Biochemist: The target is the BolA protein from Alphaproteobacteria.

Target sequence: MRGNDAGEQAEGGAEGPWARRMREKLVAEFNPSELAIVDESEGHRGHGGYREGGETHFRVHVRSAAFDGKSRVQRQRMVMSLLKPEMEARVHALSLSLAGEAGP

Starting minibinder sequence: GKKVLESFTKDEAVTEELVKMLASNFGDPKIYRNEDGDLVAEVEVEGPRLAVEKTGPNKVLIYEIIEQ

Co-folded model of the target and the binder:
């Protein structure tokens, strides 16, 4: 169990440390019914913000009752404000899909 | 005017690609330079016009454009 490669926190579906930080914050803040965090860094190789080792570009999906009655802009602001420390550090860009639970 | 939604001081240089990617969360952006020479990605979202603007080497601002 302790024989993992240095710095390799994402093997076998395991998240890297930045994705885990964001997951923990998203769970605590939104108690989501759906949560997906996908490291898309390799698709951005050669573009701004790319760094070796990944965790610079993420696609994030959150479904939560906390988004009920919120506009798309309001939902994105809630998440971007929550994850501002990460985005001011290694997380260069987020692509967000944010949904509420309730109809009406 | 500008109604600020969020801002970021990045730990590396803000590029046109970052400005576009952030704006793409809101729609399909149009890229231009404003009267201050700043790079801006603008998108219309459910009524309001939103912009993502590079305001410095490592700074980006996300805001609603207020035409009053």
């Amino acid at each position: 169990m302790r024989g993992n490669d240095a710095g390799e926190q994402a093997e076998g579906g395991a998240e890297g440390p930045w994705a885990r930080r964001m997951r923990e914050k998203l769970v605590a803040e939104f108690n989501p019914s759906e949560l997906a965090i996908v490291d898309e860094s390799e698709g951005h190789r050669g573009h701004g913000g790319y760094r070796e080792g990944g965790e610079t570009h993420f696609r994030v999906h959150v479904r939560s009752a906390a988004f009920d009655g919120k506009s798309r802009v309001q939902r994105q602001r809630m998440v971007m404000s929550l994850l501002k420390p990460e985005m001011e550090a290694r997380v260069h860009a987020l692509s967000l899909s944010l949904a509420g639970e309730a109809g009406p | 005017g500008k109604k600020v939604l969020e801002s970021f001081t990045k730990d590396e240089a803000v590029t046109e690609e970052l400005v576009k990617m952030l704006a793409s969360n809101f729609g399909d952006p149009k890229i231009y330079r404003n009267e201050d020479g700043d790079l801006v990605a603008e998108v219309e979202v459910e009524g309001p016009r939103l912009a993502v603007e590079k305001t410095g080497p490592n700074k980006v601002l996300i805001y609603e454009i207020i035409e009053q």

Structural biologist: Every structure and binding outcome here is a prediction from a modelled interface, not a measurement.

Biochemist: The first mutant has L to T at position 18, in the binder's first helix, where leucine rests against target H92 and A93. What happens?

Structural biologist: The modelled interface improves, and this becomes the parent sequence. Threonine still touches H92 and adds a hydrogen bond to it, which probably helps. Binder E17 and M21 also gain contacts with target H44.

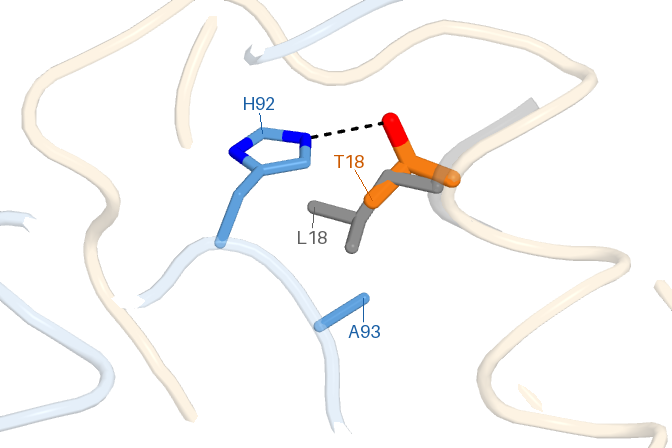
L to T at position 18 beside target H92 and A93, with the old side chain gray, the new orange and target residues blue. Dashes in these pictures mark polar contacts in a single prediction; a bond that most other predictions lack is treated as absent in the text.

Biochemist: What about L to H at position 5? This first-strand leucine lies against target R77 and hydrogen-bonds to it through its own backbone.

Structural biologist: The mutant scores far below the parent sequence, with no reliable pose. A polar ring may be a poor replacement for an aliphatic contact.

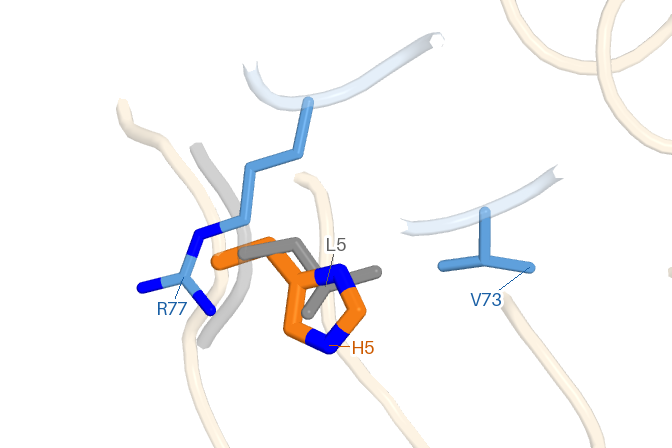
L to H at position 5, near target V73 and R77.

Biochemist: And A to S at position 13, a loop residue that only grazes target G49 and H92?

Structural biologist: The result is essentially unchanged, so alanine stays. Serine is just as peripheral, apparently leaving its hydroxyl little to do.

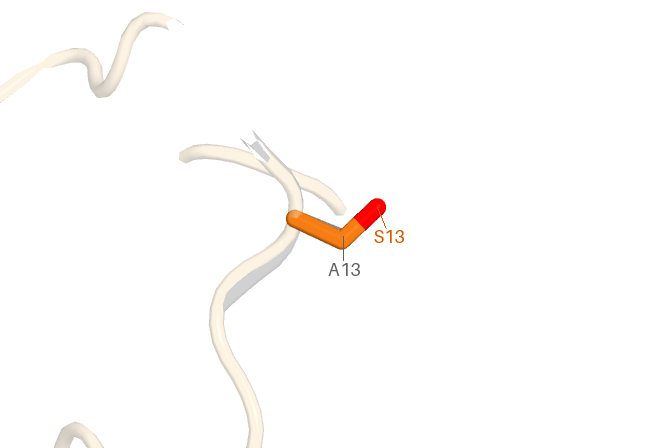
A to S at position 13, with no target residue close enough to draw.

Biochemist: Next is N to A at position 25, in the first helix. Asparagine touches target Q76 and M80. Its backbone hydrogen-bonds to target R72 and Q76, and its side chain to the backbone of target L94 and L96.

Structural biologist: The modelled interface deteriorates sharply, and no convincing placement emerges. Alanine lacks the amide that likely anchors the helix to the target's strand.

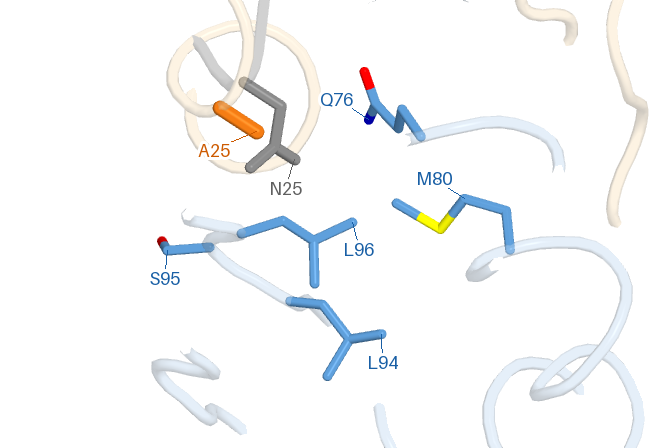
N to A at position 25, with target Q76, M80 and L94 through L96.

Biochemist: How does L to Y at position 5 fare, replacing the leucine against target R77?

Structural biologist: Far below the parent sequence, and the pose is uncertain. With histidine, this suggests that rings fit poorly here.

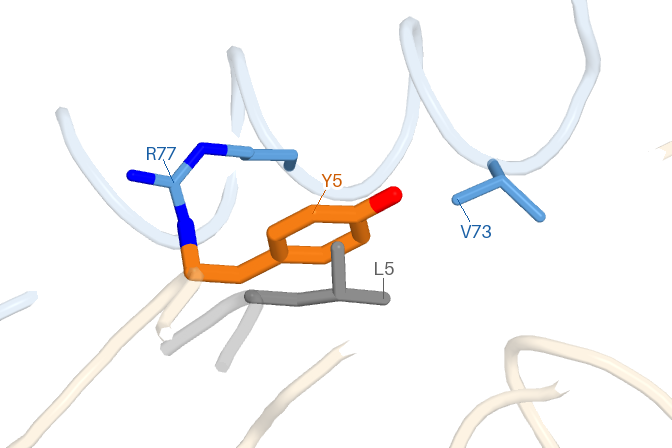
L to Y at position 5, near target V73 and R77.

Biochemist: One mutant combines K to L at position 10 with N to D at position 25. The loop lysine touches target H92 and bonds to the backbone of target M87 and H92; the asparagine holds the target's strand.

Structural biologist: It scores far lower, without a dependable pose. Aspartate cannot donate hydrogen bonds as the amide does, but the mutations' effects cannot be separated here.

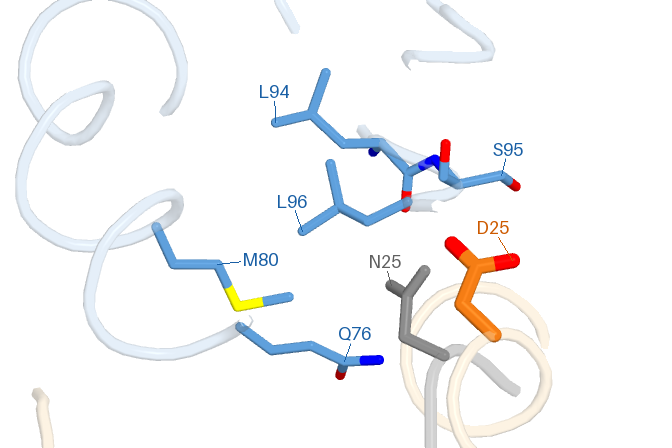
N to D at position 25, laid onto the earlier pose, with target Q76, M80 and L94 through L96.

Biochemist: What of E to Y at position 12? This loop glutamate touches target G49 and forms a salt bridge with target R51.

Structural biologist: The modelled interface deteriorates greatly. Tyrosine lies against target R90 and H92 and bonds to nearby backbone, while binder K10 stops packing against H92 and binder D11 loses its own R51 salt bridge. The ring seems to disturb its neighbours.

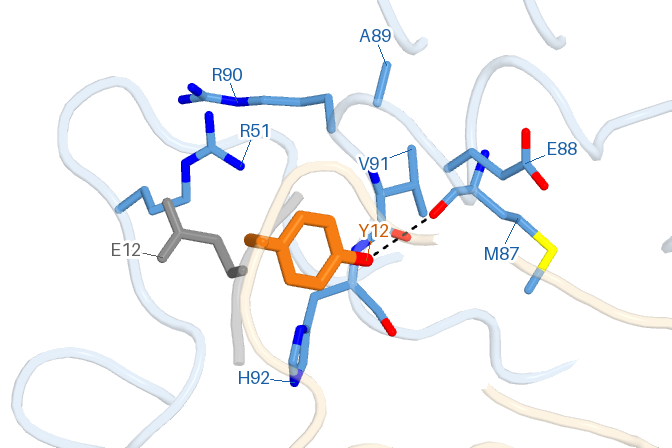
E to Y at position 12, with target R51 and M87 through H92.

Biochemist: Now take D to S at position 11 with D to R at position 38. Binder D11, in the loop, pairs with target R51 and touches target A89; binder D38, in the third strand, has no lasting contact.

Structural biologist: This scores above the parent sequence, and both mutations carry forward. Serine hydrogen-bonds to the A89 backbone, and its own backbone pairs with that of target E88. The arginine makes no steady contact, so serine is the likelier contributor, though neither is tested alone.

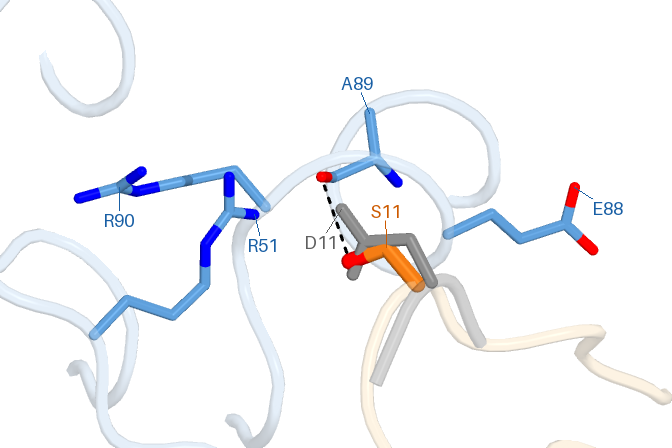
D to S at position 11, with target R51, E88, A89 and R90.

Biochemist: And L to V at position 5, shortening the side chain against target R77?

Structural biologist: It scores about level, and leucine stays. Valine loses the backbone hydrogen bond but still touches R77, so a smaller aliphatic group appears sufficient.

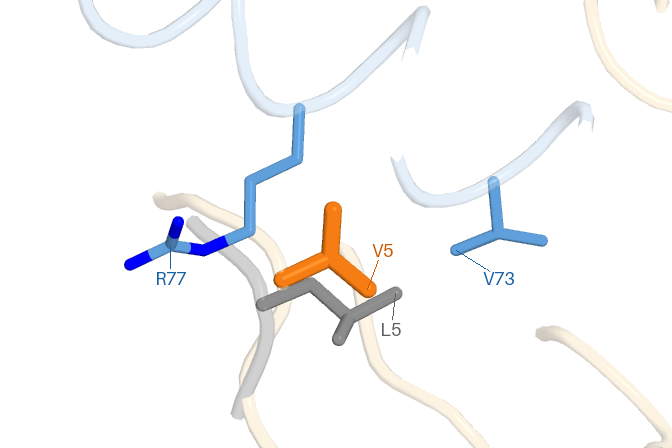
L to V at position 5, near target V73 and R77.

Biochemist: What does T to V at position 18 do, where threonine hydrogen-bonds to target H92?

Structural biologist: The modelled interface deteriorates. Valine has nearly the same shape and still touches H92 but, like leucine, cannot make that bond. This points to the hydroxyl as threonine's advantage.

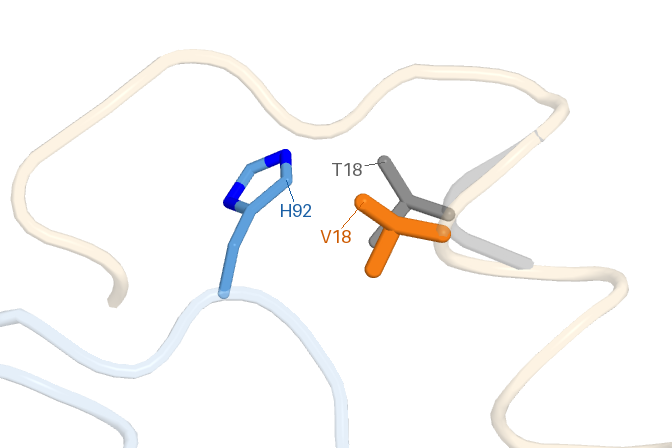
T to V at position 18, beside target H92.

Biochemist: Consider S to L at position 11, where serine bonds to the backbone of target E88 and A89.

Structural biologist: That scores far below the parent sequence. Leucine touches E88 but loses those bonds, and binder K10 loses its bonds to the target backbone too. The bulk probably unseats the loop.

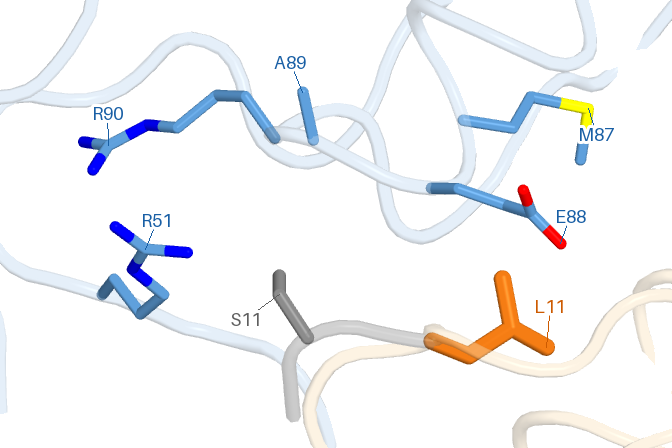
S to L at position 11, with target R51 and M87 through R90.

Biochemist: How about E to Q at position 12, removing the charge that pairs with target R51?

Structural biologist: The modelled interface holds steady, and glutamate is kept. Glutamine still touches target G49 and R51 and bonds to the backbone of target Y50, so the salt bridge looks dispensable.

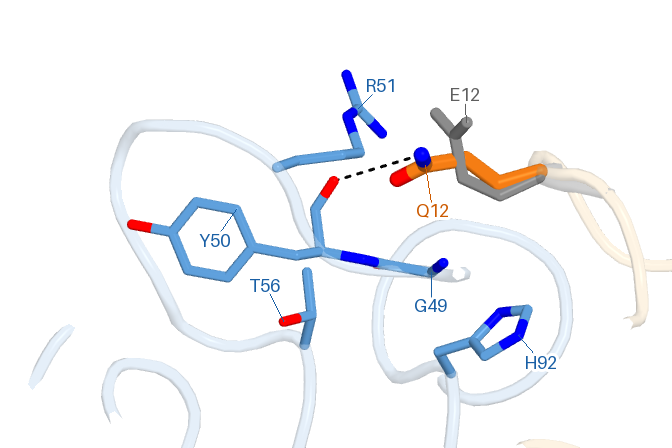
E to Q at position 12, near target G49, Y50 and R51.

Biochemist: And V to M at position 45, a loop residue without consistent target contact?

Structural biologist: The mutant scores above the parent sequence and replaces it. Methionine reaches R72 and V73 on a target helix, its extra length presumably burying surface that valine cannot.

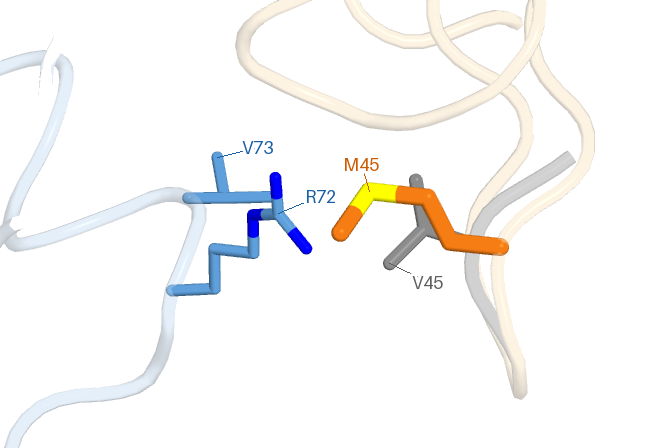
V to M at position 45, with target R72 and V73.

Biochemist: With that methionine present, what does E to Q at position 12 do to the glutamate's contact with target G49 and R51?

Structural biologist: The outcome is level again, and glutamate remains. Glutamine touches both, now without the bond to target Y50, suggesting that fit matters more than charge.

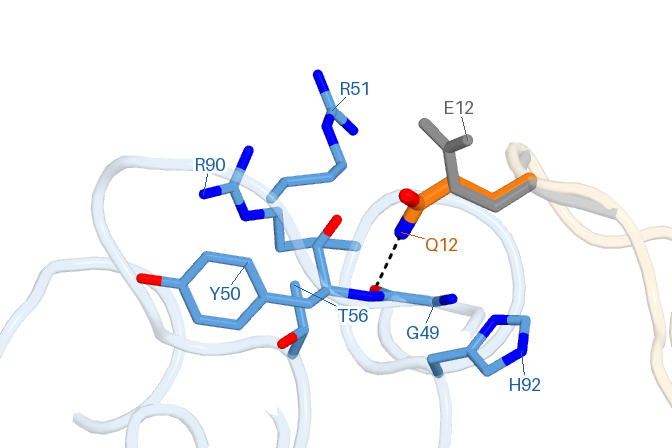
E to Q at position 12, near target G49, Y50, R51 and H92.

Biochemist: And N to A at position 25 in this parent sequence, removing the amide bonded to target L94 and L96?

Structural biologist: The modelled interface deteriorates steeply. Alanine keeps only a backbone bond to target Q76, while binder M21 loses target A93 and binder F26 loses target V73. The amide seems to position its neighbours too.

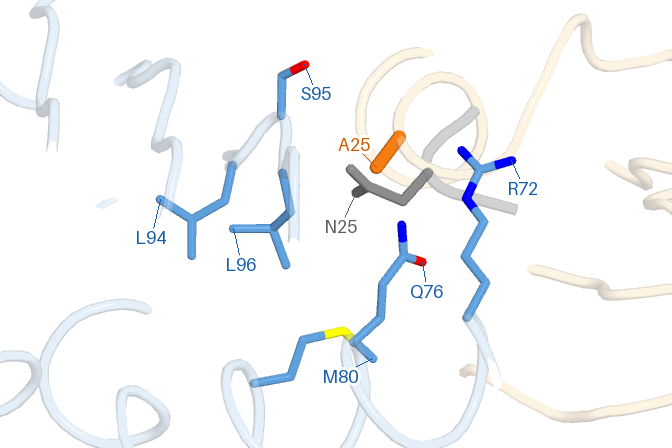
N to A at position 25, with target R72, Q76, M80 and L94 through L96.

Biochemist: Another mutant pairs T to I at position 18 with N to E at position 25, changing the partners of target H92 and of target L94 and L96.

Structural biologist: It scores far below the parent sequence and cannot be placed reliably. Isoleucine lacks the hydroxyl and glutamate the amide, so either or both could be responsible.

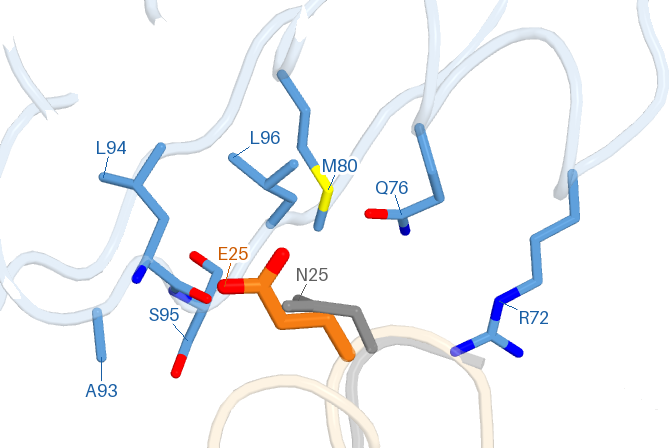
N to E at position 25, laid onto the earlier pose, near target Q76, M80, L94 and L96.

Biochemist: What about K to L at position 10 alone? Lysine here bonds to the backbone of target M87, V91 and H92.

Structural biologist: There is little difference, and lysine stays. Leucine gives up those bonds but still lies against H92, which may be enough. That casts suspicion on the aspartate in the earlier double mutant.

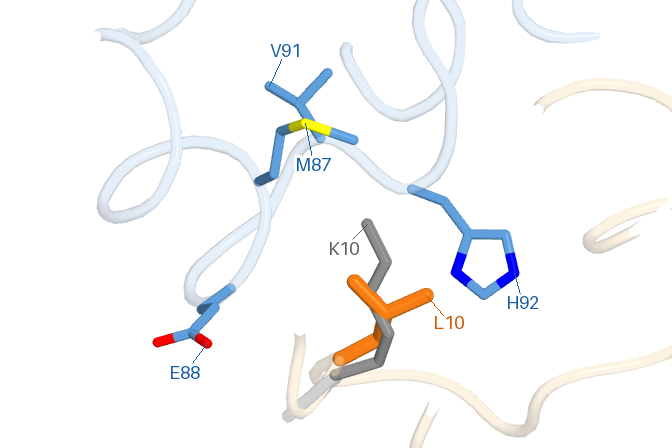
K to L at position 10, with target M87, E88, V91 and H92.

Biochemist: And K to R at position 10 with L to R at position 50? The lysine sits against target H92, and the fourth-strand leucine against target V73.

Structural biologist: The modelled interface deteriorates severely, leaving no trustworthy pose. A charge beside nonpolar V73 is a plausible cause, but neither arginine is tested alone.

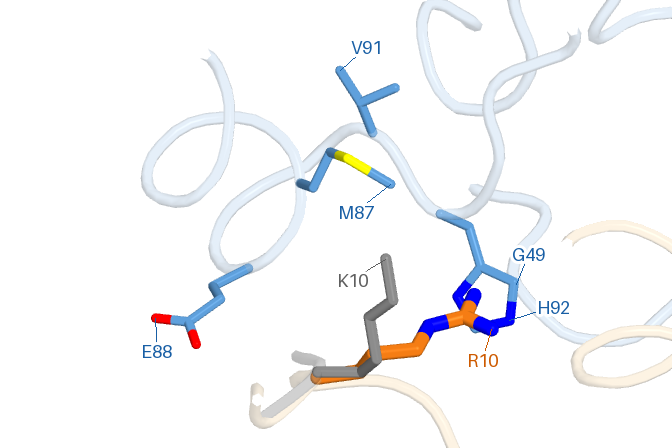
K to R at position 10, laid onto the earlier pose, near target M87, V91 and H92.

Biochemist: What happens with E to Y at position 6 and N to K at position 25? The first-strand glutamate forms a salt bridge with target K84, and the asparagine bonds to target L94 and L96.

Structural biologist: The mutant scores far below the parent sequence and adopts a different pose. Tyrosine meets target G7, R23, A36 and I37; lysine meets target H61 and S97, near the like charge of target R63. Losing the amide may release the original site, though both mutations could contribute.

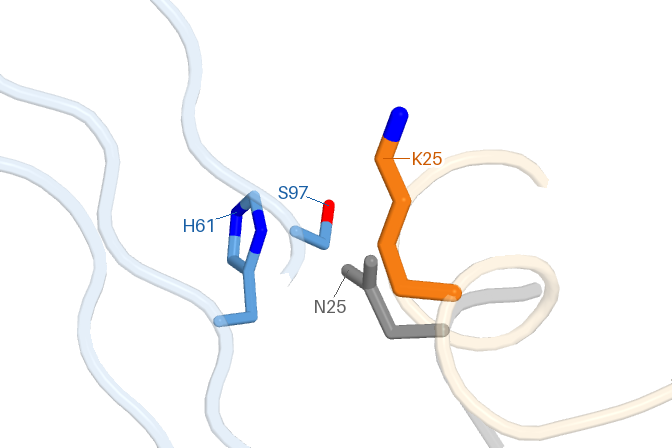
N to K at position 25, with the old binder laid onto the new pose, near target H61 and S97.

Biochemist: Which sequence ranks best overall?

Structural biologist: The one carrying L to T at position 18, D to S at position 11, D to R at position 38 and V to M at position 45. It scores far above the start, with a confidently predicted interface.

Best sequence: GKKVLESFTKSEAVTEETVKMLASNFGDPKIYRNEDGRLVAEVEMEGPRLAVEKTGPNKVLIYEIIEQ

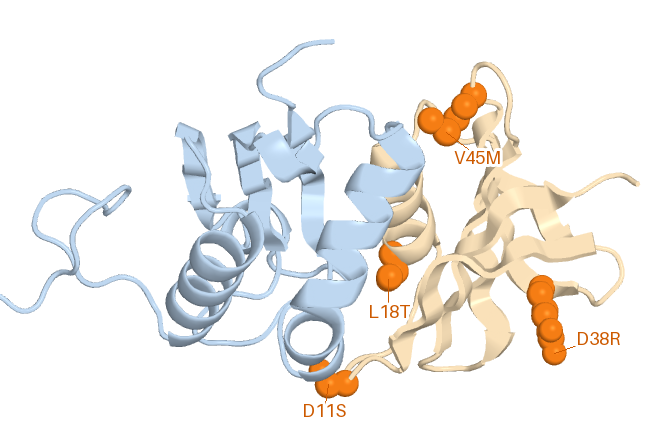
The final complex, with the target pale blue, the binder pale orange and side chains that differ from the start as orange spheres.

Biochemist: So what does this target want from a binder?

Structural biologist: The predictions favor compact hydrogen-bonding side chains: asparagine at binder position 25 for the backbone of target L94 and L96, threonine at 18 for target H92, and probably serine at 11 beside target E88 and A89. They also favor nonpolar contacts along the target helix, with leucine or valine at 5 against R77, methionine at 45 against R72 and V73, and probably leucine at 50 against V73.

Binder position 10 accepts lysine or leucine, and 12 accepts glutamate or glutamine, so neither charge appears essential. The predictions argue against rings at 5 and 12, bulk at 11, losing the hydroxyl at 18 and, most consistently, replacing the asparagine at 25.